Variants of a minibinder against the UPF0435 protein OXB_0259

The target is the UPF0435 protein OXB_0259 from Bacillales, with the sequence: MDLSKPSPENVTFMIEQIKEKLRMVNVDAMRAENFSTSQYEDLHDMYQLVMKRNNITPNEMQAIAAELGSLRK

The starting design is a minibinder of 88 residues, with the sequence: SLSGLPDKEVLAMLLVAARNKDFAAVARIAGKYAGKNAMKYVREALSLAGIETENVVELMRWAVKRVKRERRARGEEVEEDEEDIANQ

All structures and effects on binding described here are inferred by computation, and none has been measured.

The first variant carries p.Arg66Gly in helix 4 of the binder and is predicted to bind more weakly than the starting design. Arg66 forms a salt bridge with target Asp42, packs against it, and hydrogen bonds to target Gln39 and Ser70. Glycine has no side chain to do any of this, and the variant cannot be placed reliably on the target. The starting design remains the incumbent, the best design so far, on which each new mutation is made.

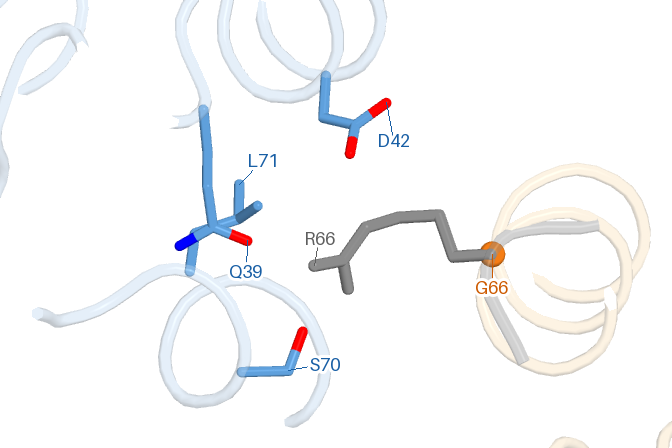
Binder p.Arg66Gly is laid onto the earlier design's pose, with the old side chain in gray, the new residue in orange and target Gln39, Asp42, Ser70 and Leu71 in blue. These views use one predicted model apiece and draw its polar contacts as dashes; the discussion ignores those that don't recur across predictions.

At the same position, p.Arg66Val is expected to reduce affinity. Valine is short and nonpolar, so it probably cannot replace the links from arginine to target Gln39, Asp42 and Ser70. The bound arrangement is again too uncertain to assign new contacts, and Arg66 stays.

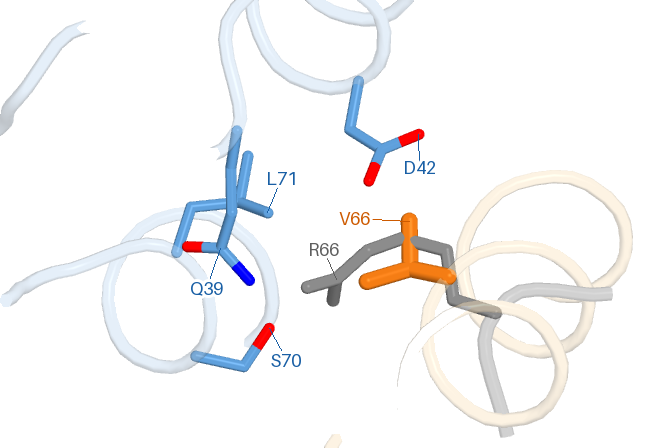
Binder p.Arg66Val is shown with target Gln39, Asp42, Ser70 and Leu71.

With p.Asn55Gly, near the start of binder helix 4, predicted affinity rises sharply. The asparagine hydrogen bonds to and packs against target Arg53 and Glu60, whereas glycine makes only a backbone hydrogen bond to Glu60. Nearby, binder Val56 gains packing against target Asn59, and binder Leu59 loses its contact with target Glu67. A side chain here may cost more in crowding or burial of polar groups than its contacts repay, and removing it may let the backbone settle against the target. This variant becomes the incumbent.

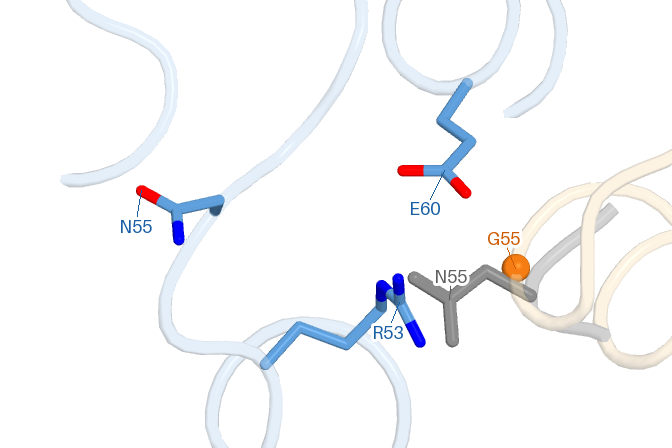
Binder p.Asn55Gly is shown with the target's Arg53, Asn55 and Glu60.

Farther along helix 4, p.Arg69Lys leaves predicted affinity essentially unchanged. Lysine keeps the salt bridge that arginine makes with target Asp42, which suggests that either long, positively charged side chain can serve this acidic site. With no clear gain, the incumbent retains Arg69.

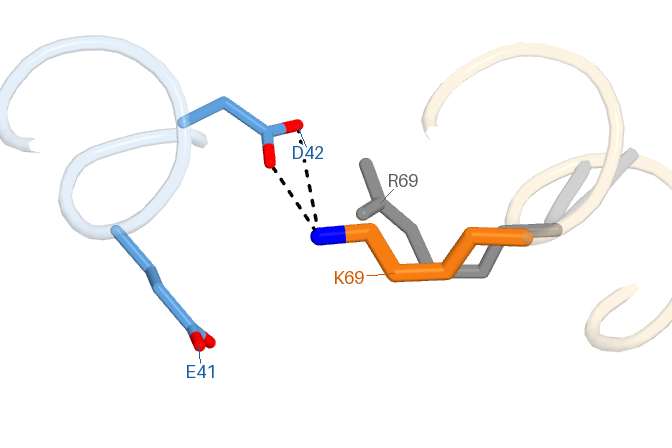
Binder p.Arg69Lys appears beside target Glu41 and Asp42.

When the same residue undergoes p.Arg69Asp, the modelled interface deteriorates. The salt bridge to target Asp42 disappears, the aspartate finds no lasting partner on the target, and binder Arg66 loses its hydrogen bond to target Gln39. A short, negatively charged side chain is presumably a poor match for another carboxylate, and the mutation is dropped.

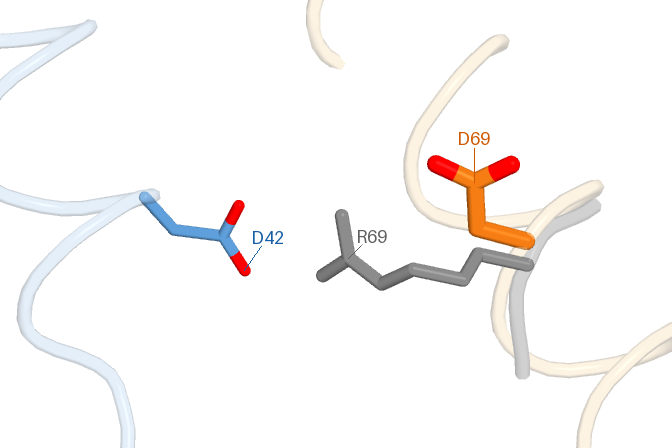
Binder p.Arg69Asp is drawn with target Asp42.

In the binder loop preceding helix 4, p.Thr53Asp is expected to enhance affinity. Threonine offers a hydrogen bond to target Glu60. Aspartate instead hydrogen bonds to target Thr57 and Asn59 and packs against both, as well as against Glu60, while binder Leu59 regains its contact with target Glu67. A carboxylate is a good hydrogen bond acceptor for this polar patch, where a target loop meets a helix, and the new contacts apparently outweigh its proximity to the negative charge of Glu60. Asp53 joins Gly55 in the incumbent.

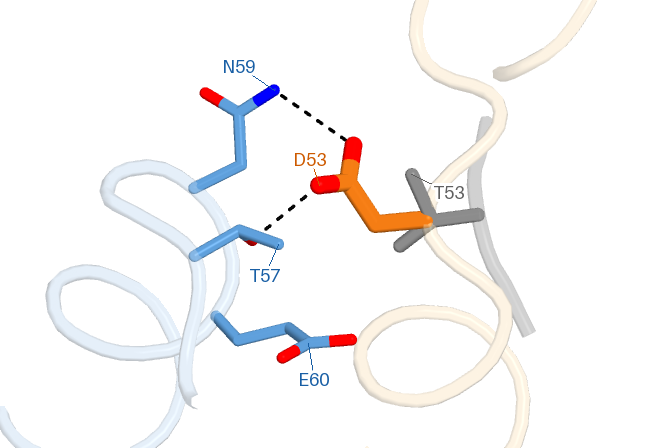
Binder p.Thr53Asp is shown with target Thr57, Asn59 and Glu60.

The mutation p.Phe23Tyr, in binder helix 2, makes little difference to predicted affinity. In the incumbent, Phe23 rests against target Asn59, Gln62 and Ala63. Tyrosine preserves the packing on Gln62 and Ala63 and forms a hydrogen bond with Asn59. The shared aromatic ring seems to do the useful work, with the added bond perhaps only repaying the cost of taking a hydroxyl out of water. Phe23 is retained.

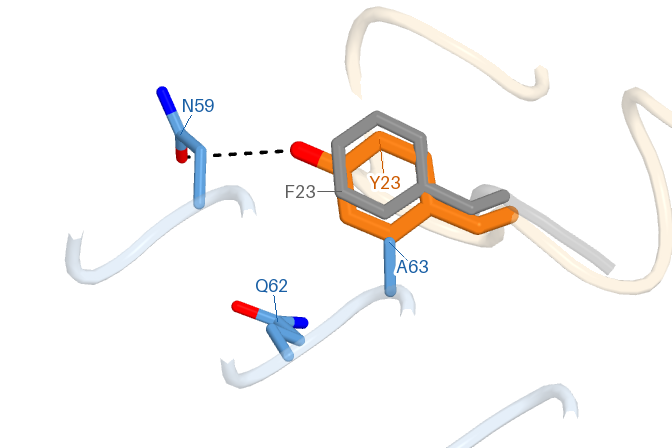
Binder p.Phe23Tyr appears with target Asn59, Gln62 and Ala63.

The variant carrying p.Gly55Ala is predicted to bind more weakly than the incumbent. Alanine keeps the backbone hydrogen bond to target Glu60 and adds packing against target Arg53 and Glu60, but binder Trp62 loses contact with target Leu49. As with asparagine, more contact at this position accompanies a poorer result, suggesting that even a methyl group disturbs the seating of the helix. Gly55 stays.

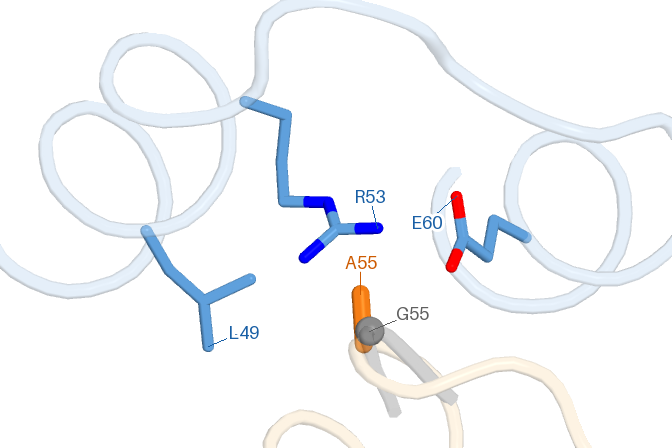
Binder p.Gly55Ala is drawn with target Leu49, Arg53 and Glu60.

At the neighboring position in helix 4, p.Glu54Ile causes predicted affinity to fall. Glutamate only grazes target Arg53 and Glu60, and isoleucine only grazes Glu60, so direct contacts do not explain the result. Elsewhere, binder Leu59 loses its packing on target Glu67, and binder Trp62 loses its hydrogen bond to the backbone of target Asp42. These losses could reflect a small shift of the helix. The incumbent keeps Glu54.

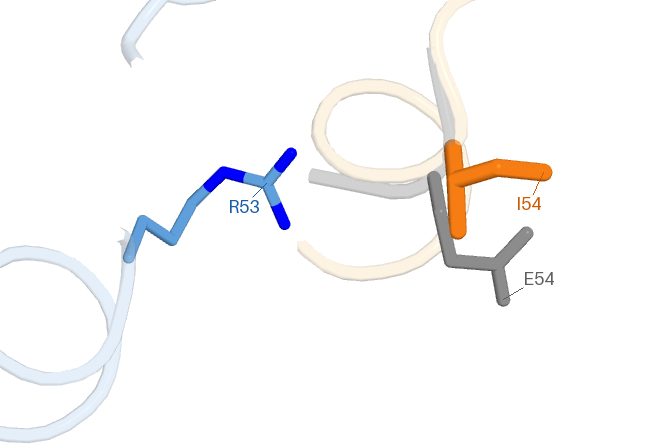
Binder p.Glu54Ile is shown with target Arg53.

With p.Arg66Lys, the binder is predicted to bind about as tightly as the incumbent. Lysine retains the hydrogen bond to target Gln39 and the packing on Asp42, bonds to the backbone of target Ser70, and reaches target Leu71. It lacks the salt bridge that arginine makes with Asp42, so that particular interaction appears replaceable when a long, positively charged hydrogen bond donor still spans the site. Arg66 remains in place.

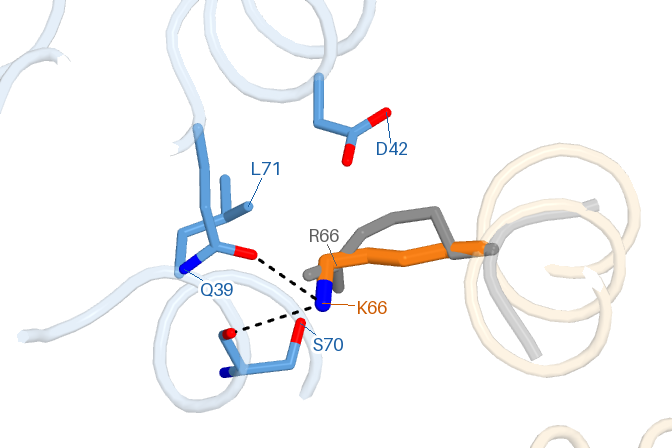
Binder p.Arg66Lys appears with target Gln39, Asp42, Ser70 and Leu71.

Introducing p.Leu59Val on the target-facing side of helix 4 improves the modelled interface. Leucine packs against target Ala63, Ile64 and Glu67, and valine keeps Ala63 and Glu67 while exchanging Ile64 for Leu49. Both side chains are hydrophobic, so the gain probably comes from shape, with the compact, beta-branched valine fitting more easily against this helical surface. Val59 is carried forward with Asp53 and Gly55.

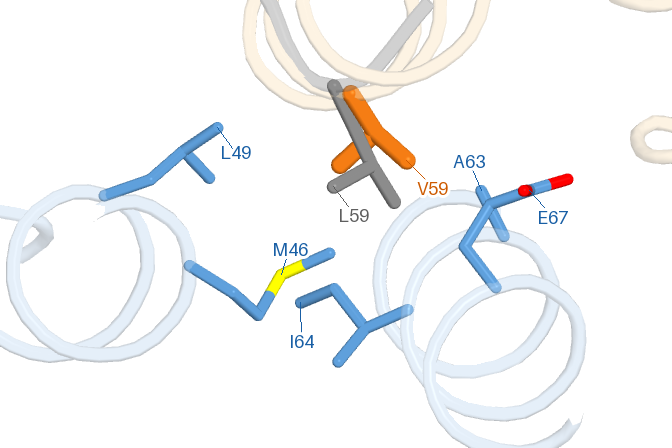
Binder p.Leu59Val is shown with target Met46, Leu49, Ala63, Ile64 and Glu67.

In helix 2, p.Phe23Met is expected to reduce affinity. The phenyl ring lies against target Gln62 and Ala63, whereas methionine gives up both and makes only marginal contact with target Glu67. Binder Lys21 also loses its backbone hydrogen bond to Gln62. A flexible chain seems unable to stand in for a flat, rigid ring here, and the incumbent is unchanged.

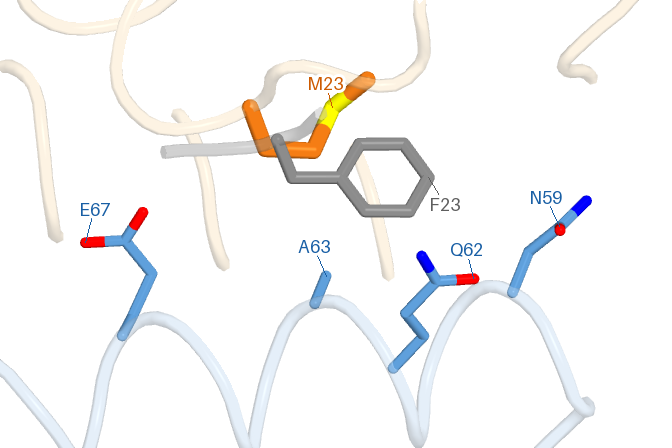
Binder p.Phe23Met is drawn with target Asn59, Gln62, Ala63 and Glu67.

For p.Arg66Met, predicted affinity falls. Methionine merely brushes target Asp42, Ser70 and Leu71, and the salt bridge and hydrogen bonds of arginine are gone. Since methionine approaches lysine in length, the comparison suggests that reach is insufficient without a charged, hydrogen bonding tip. The mutation is not kept.

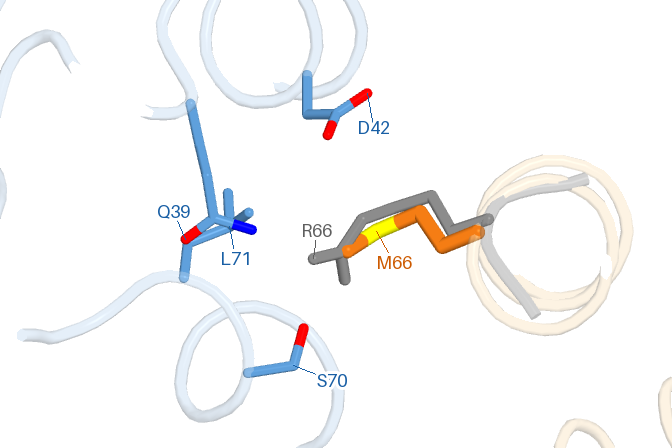
Binder p.Arg66Met is shown with target Gln39, Asp42, Ser70 and Leu71.

The variant with p.Glu58Arg, in helix 4, is predicted to bind more weakly. Glutamate packs against target Leu49 and forms a salt bridge with target Lys52. Arginine keeps the packing but loses the bridge and brings a positive charge close to target Arg53. Binder Asp53 also loses its packing on target Asn59 and Glu60, although it no longer sits close to the charge of Glu60. Repulsion from the target's basic patch is a plausible cause, and Glu58 stays.

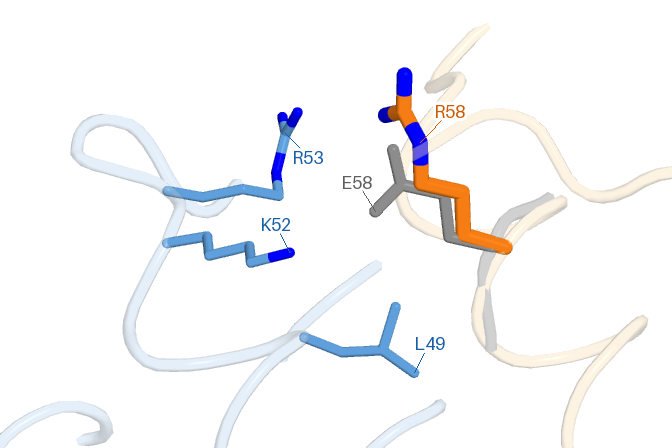
Binder p.Glu58Arg appears with target Leu49, Lys52 and Arg53.

The mutation p.Val59Thr has no appreciable effect on predicted affinity. Threonine packs against target Ala63 and Glu67 as valine does, but contacts Ile64 in place of Leu49, and binder Val56 gains packing on target Ala63. Threonine is more polar than valine but similar in outline, which supports the view that a small, branched shape matters more here than strict hydrophobicity. The incumbent retains Val59.

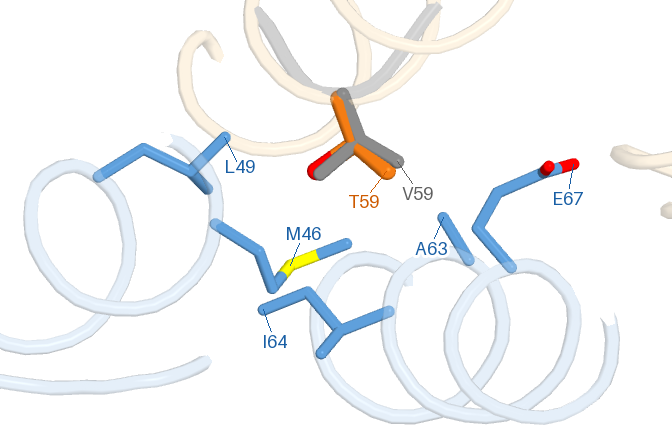
Binder p.Val59Thr is drawn with target Met46, Leu49, Ala63, Ile64 and Glu67.

With p.Gly55Gln, the modelled interface deteriorates. Glutamine preserves the backbone hydrogen bond to target Glu60 and adds packing against target Arg53 and Glu60, so no lost contact accounts for the outcome. Asparagine, alanine and glutamine all rank below glycine, which points to a preference for having no side chain here, whether for space or for backbone freedom. Gly55 is kept.

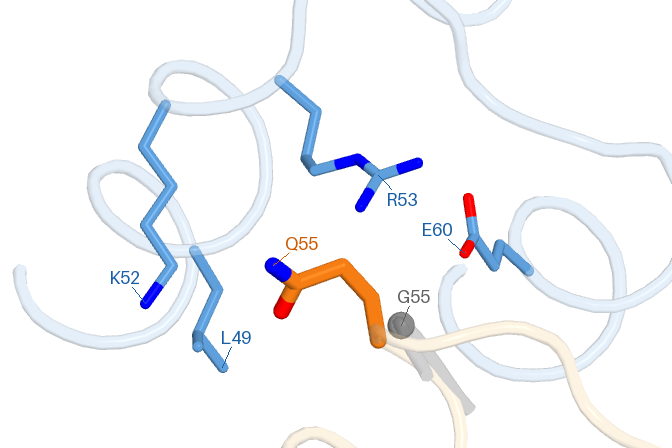
Binder p.Gly55Gln is shown with target Leu49, Lys52, Arg53 and Glu60.

Later in the same helix, p.Arg66Thr is expected to reduce affinity. Threonine makes only glancing contact with target Asp42 and reproduces neither the salt bridge nor the hydrogen bonds to target Gln39 and Ser70. Its hydroxyl can donate a hydrogen bond, but it is uncharged and probably lies too near the backbone to reach these partners. The incumbent stands.

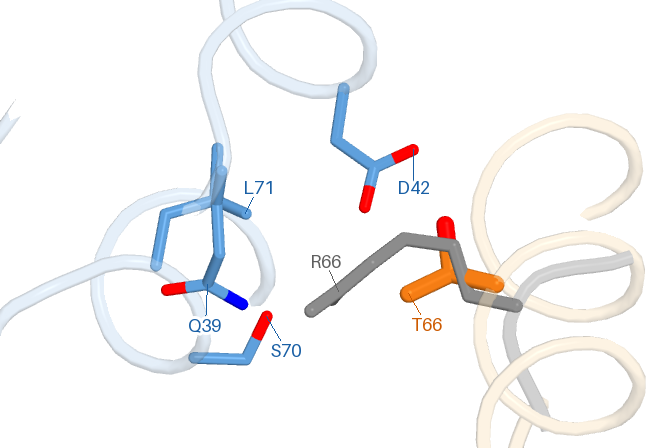
Binder p.Arg66Thr appears with target Gln39, Asp42, Ser70 and Leu71.

For p.Glu58Tyr, predicted affinity holds roughly level. Tyrosine keeps the packing on target Leu49 and trades the salt bridge with target Lys52 for packing against target Arg53. Aromatic rings often lie favorably against arginine, which may compensate for the lost charge pair. The position thus seems to tolerate a neutral residue, although Glu58 remains in the incumbent.

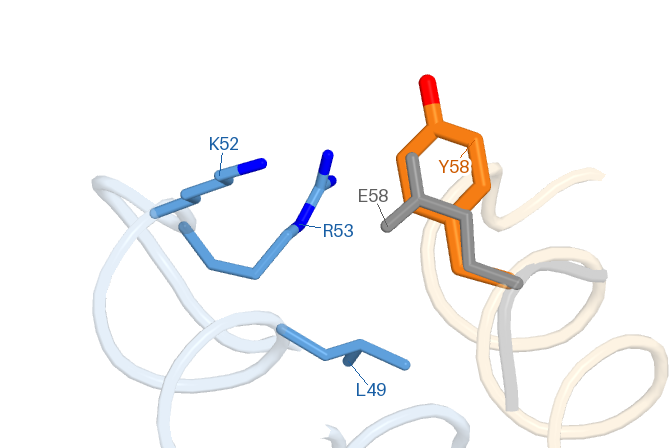
Binder p.Glu58Tyr is drawn with target Leu49, Lys52 and Arg53.

The highest-ranked design of the series carries p.Thr53Asp/p.Asn55Gly/p.Leu59Val. It is predicted to bind far more tightly than the starting design, and its interface is modelled with confidence. Its sequence is: SLSGLPDKEVLAMLLVAARNKDFAAVARIAGKYAGKNAMKYVREALSLAGIEDEGVVEVMRWAVKRVKRERRARGEEVEEDEEDIANQ

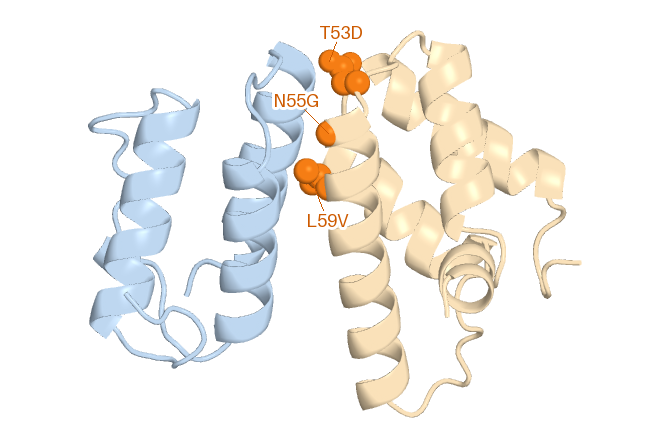
The whole final complex is shown with the target in pale blue, the binder in pale orange and the side chains that differ from the start as orange spheres.

Taken together, the predictions favor a binder that lays helix 4 against the target, supported by the preceding loop and helix 2. At the center, binder Trp62 packs against target Asp42, Asp45, Met46, Glu67 and Leu71 and hydrogen bonds to the backbone of Asp42. Around it, binder Lys21 hydrogen bonds to target Asn59 and Gln62, binder Val56 rests on target Asn59 and Glu60, and target Glu67 receives packing from binder Ala63 and a salt bridge from binder Arg28. These binder positions are not varied, so their importance is inferred from contacts alone.

Among the varied binder positions, the predictions favor glycine at 55, with its backbone bonded to target Glu60, aspartate at 53 for hydrogen bonds to target Thr57 and Asn59, and a small beta-branched residue, valine or threonine, at 59. Position 23 does best with an aromatic ring against target Gln62 and Ala63. Positions 66 and 69 suit arginine or lysine near target Asp42, and position 58 accepts glutamate or tyrosine beside target Leu49, Lys52 and Arg53. The same predictions argue against short or uncharged residues at 66, a negative charge at 69, a positive charge at 58, methionine at 23, isoleucine at 54 and a side chain at 55, even one that adds contacts.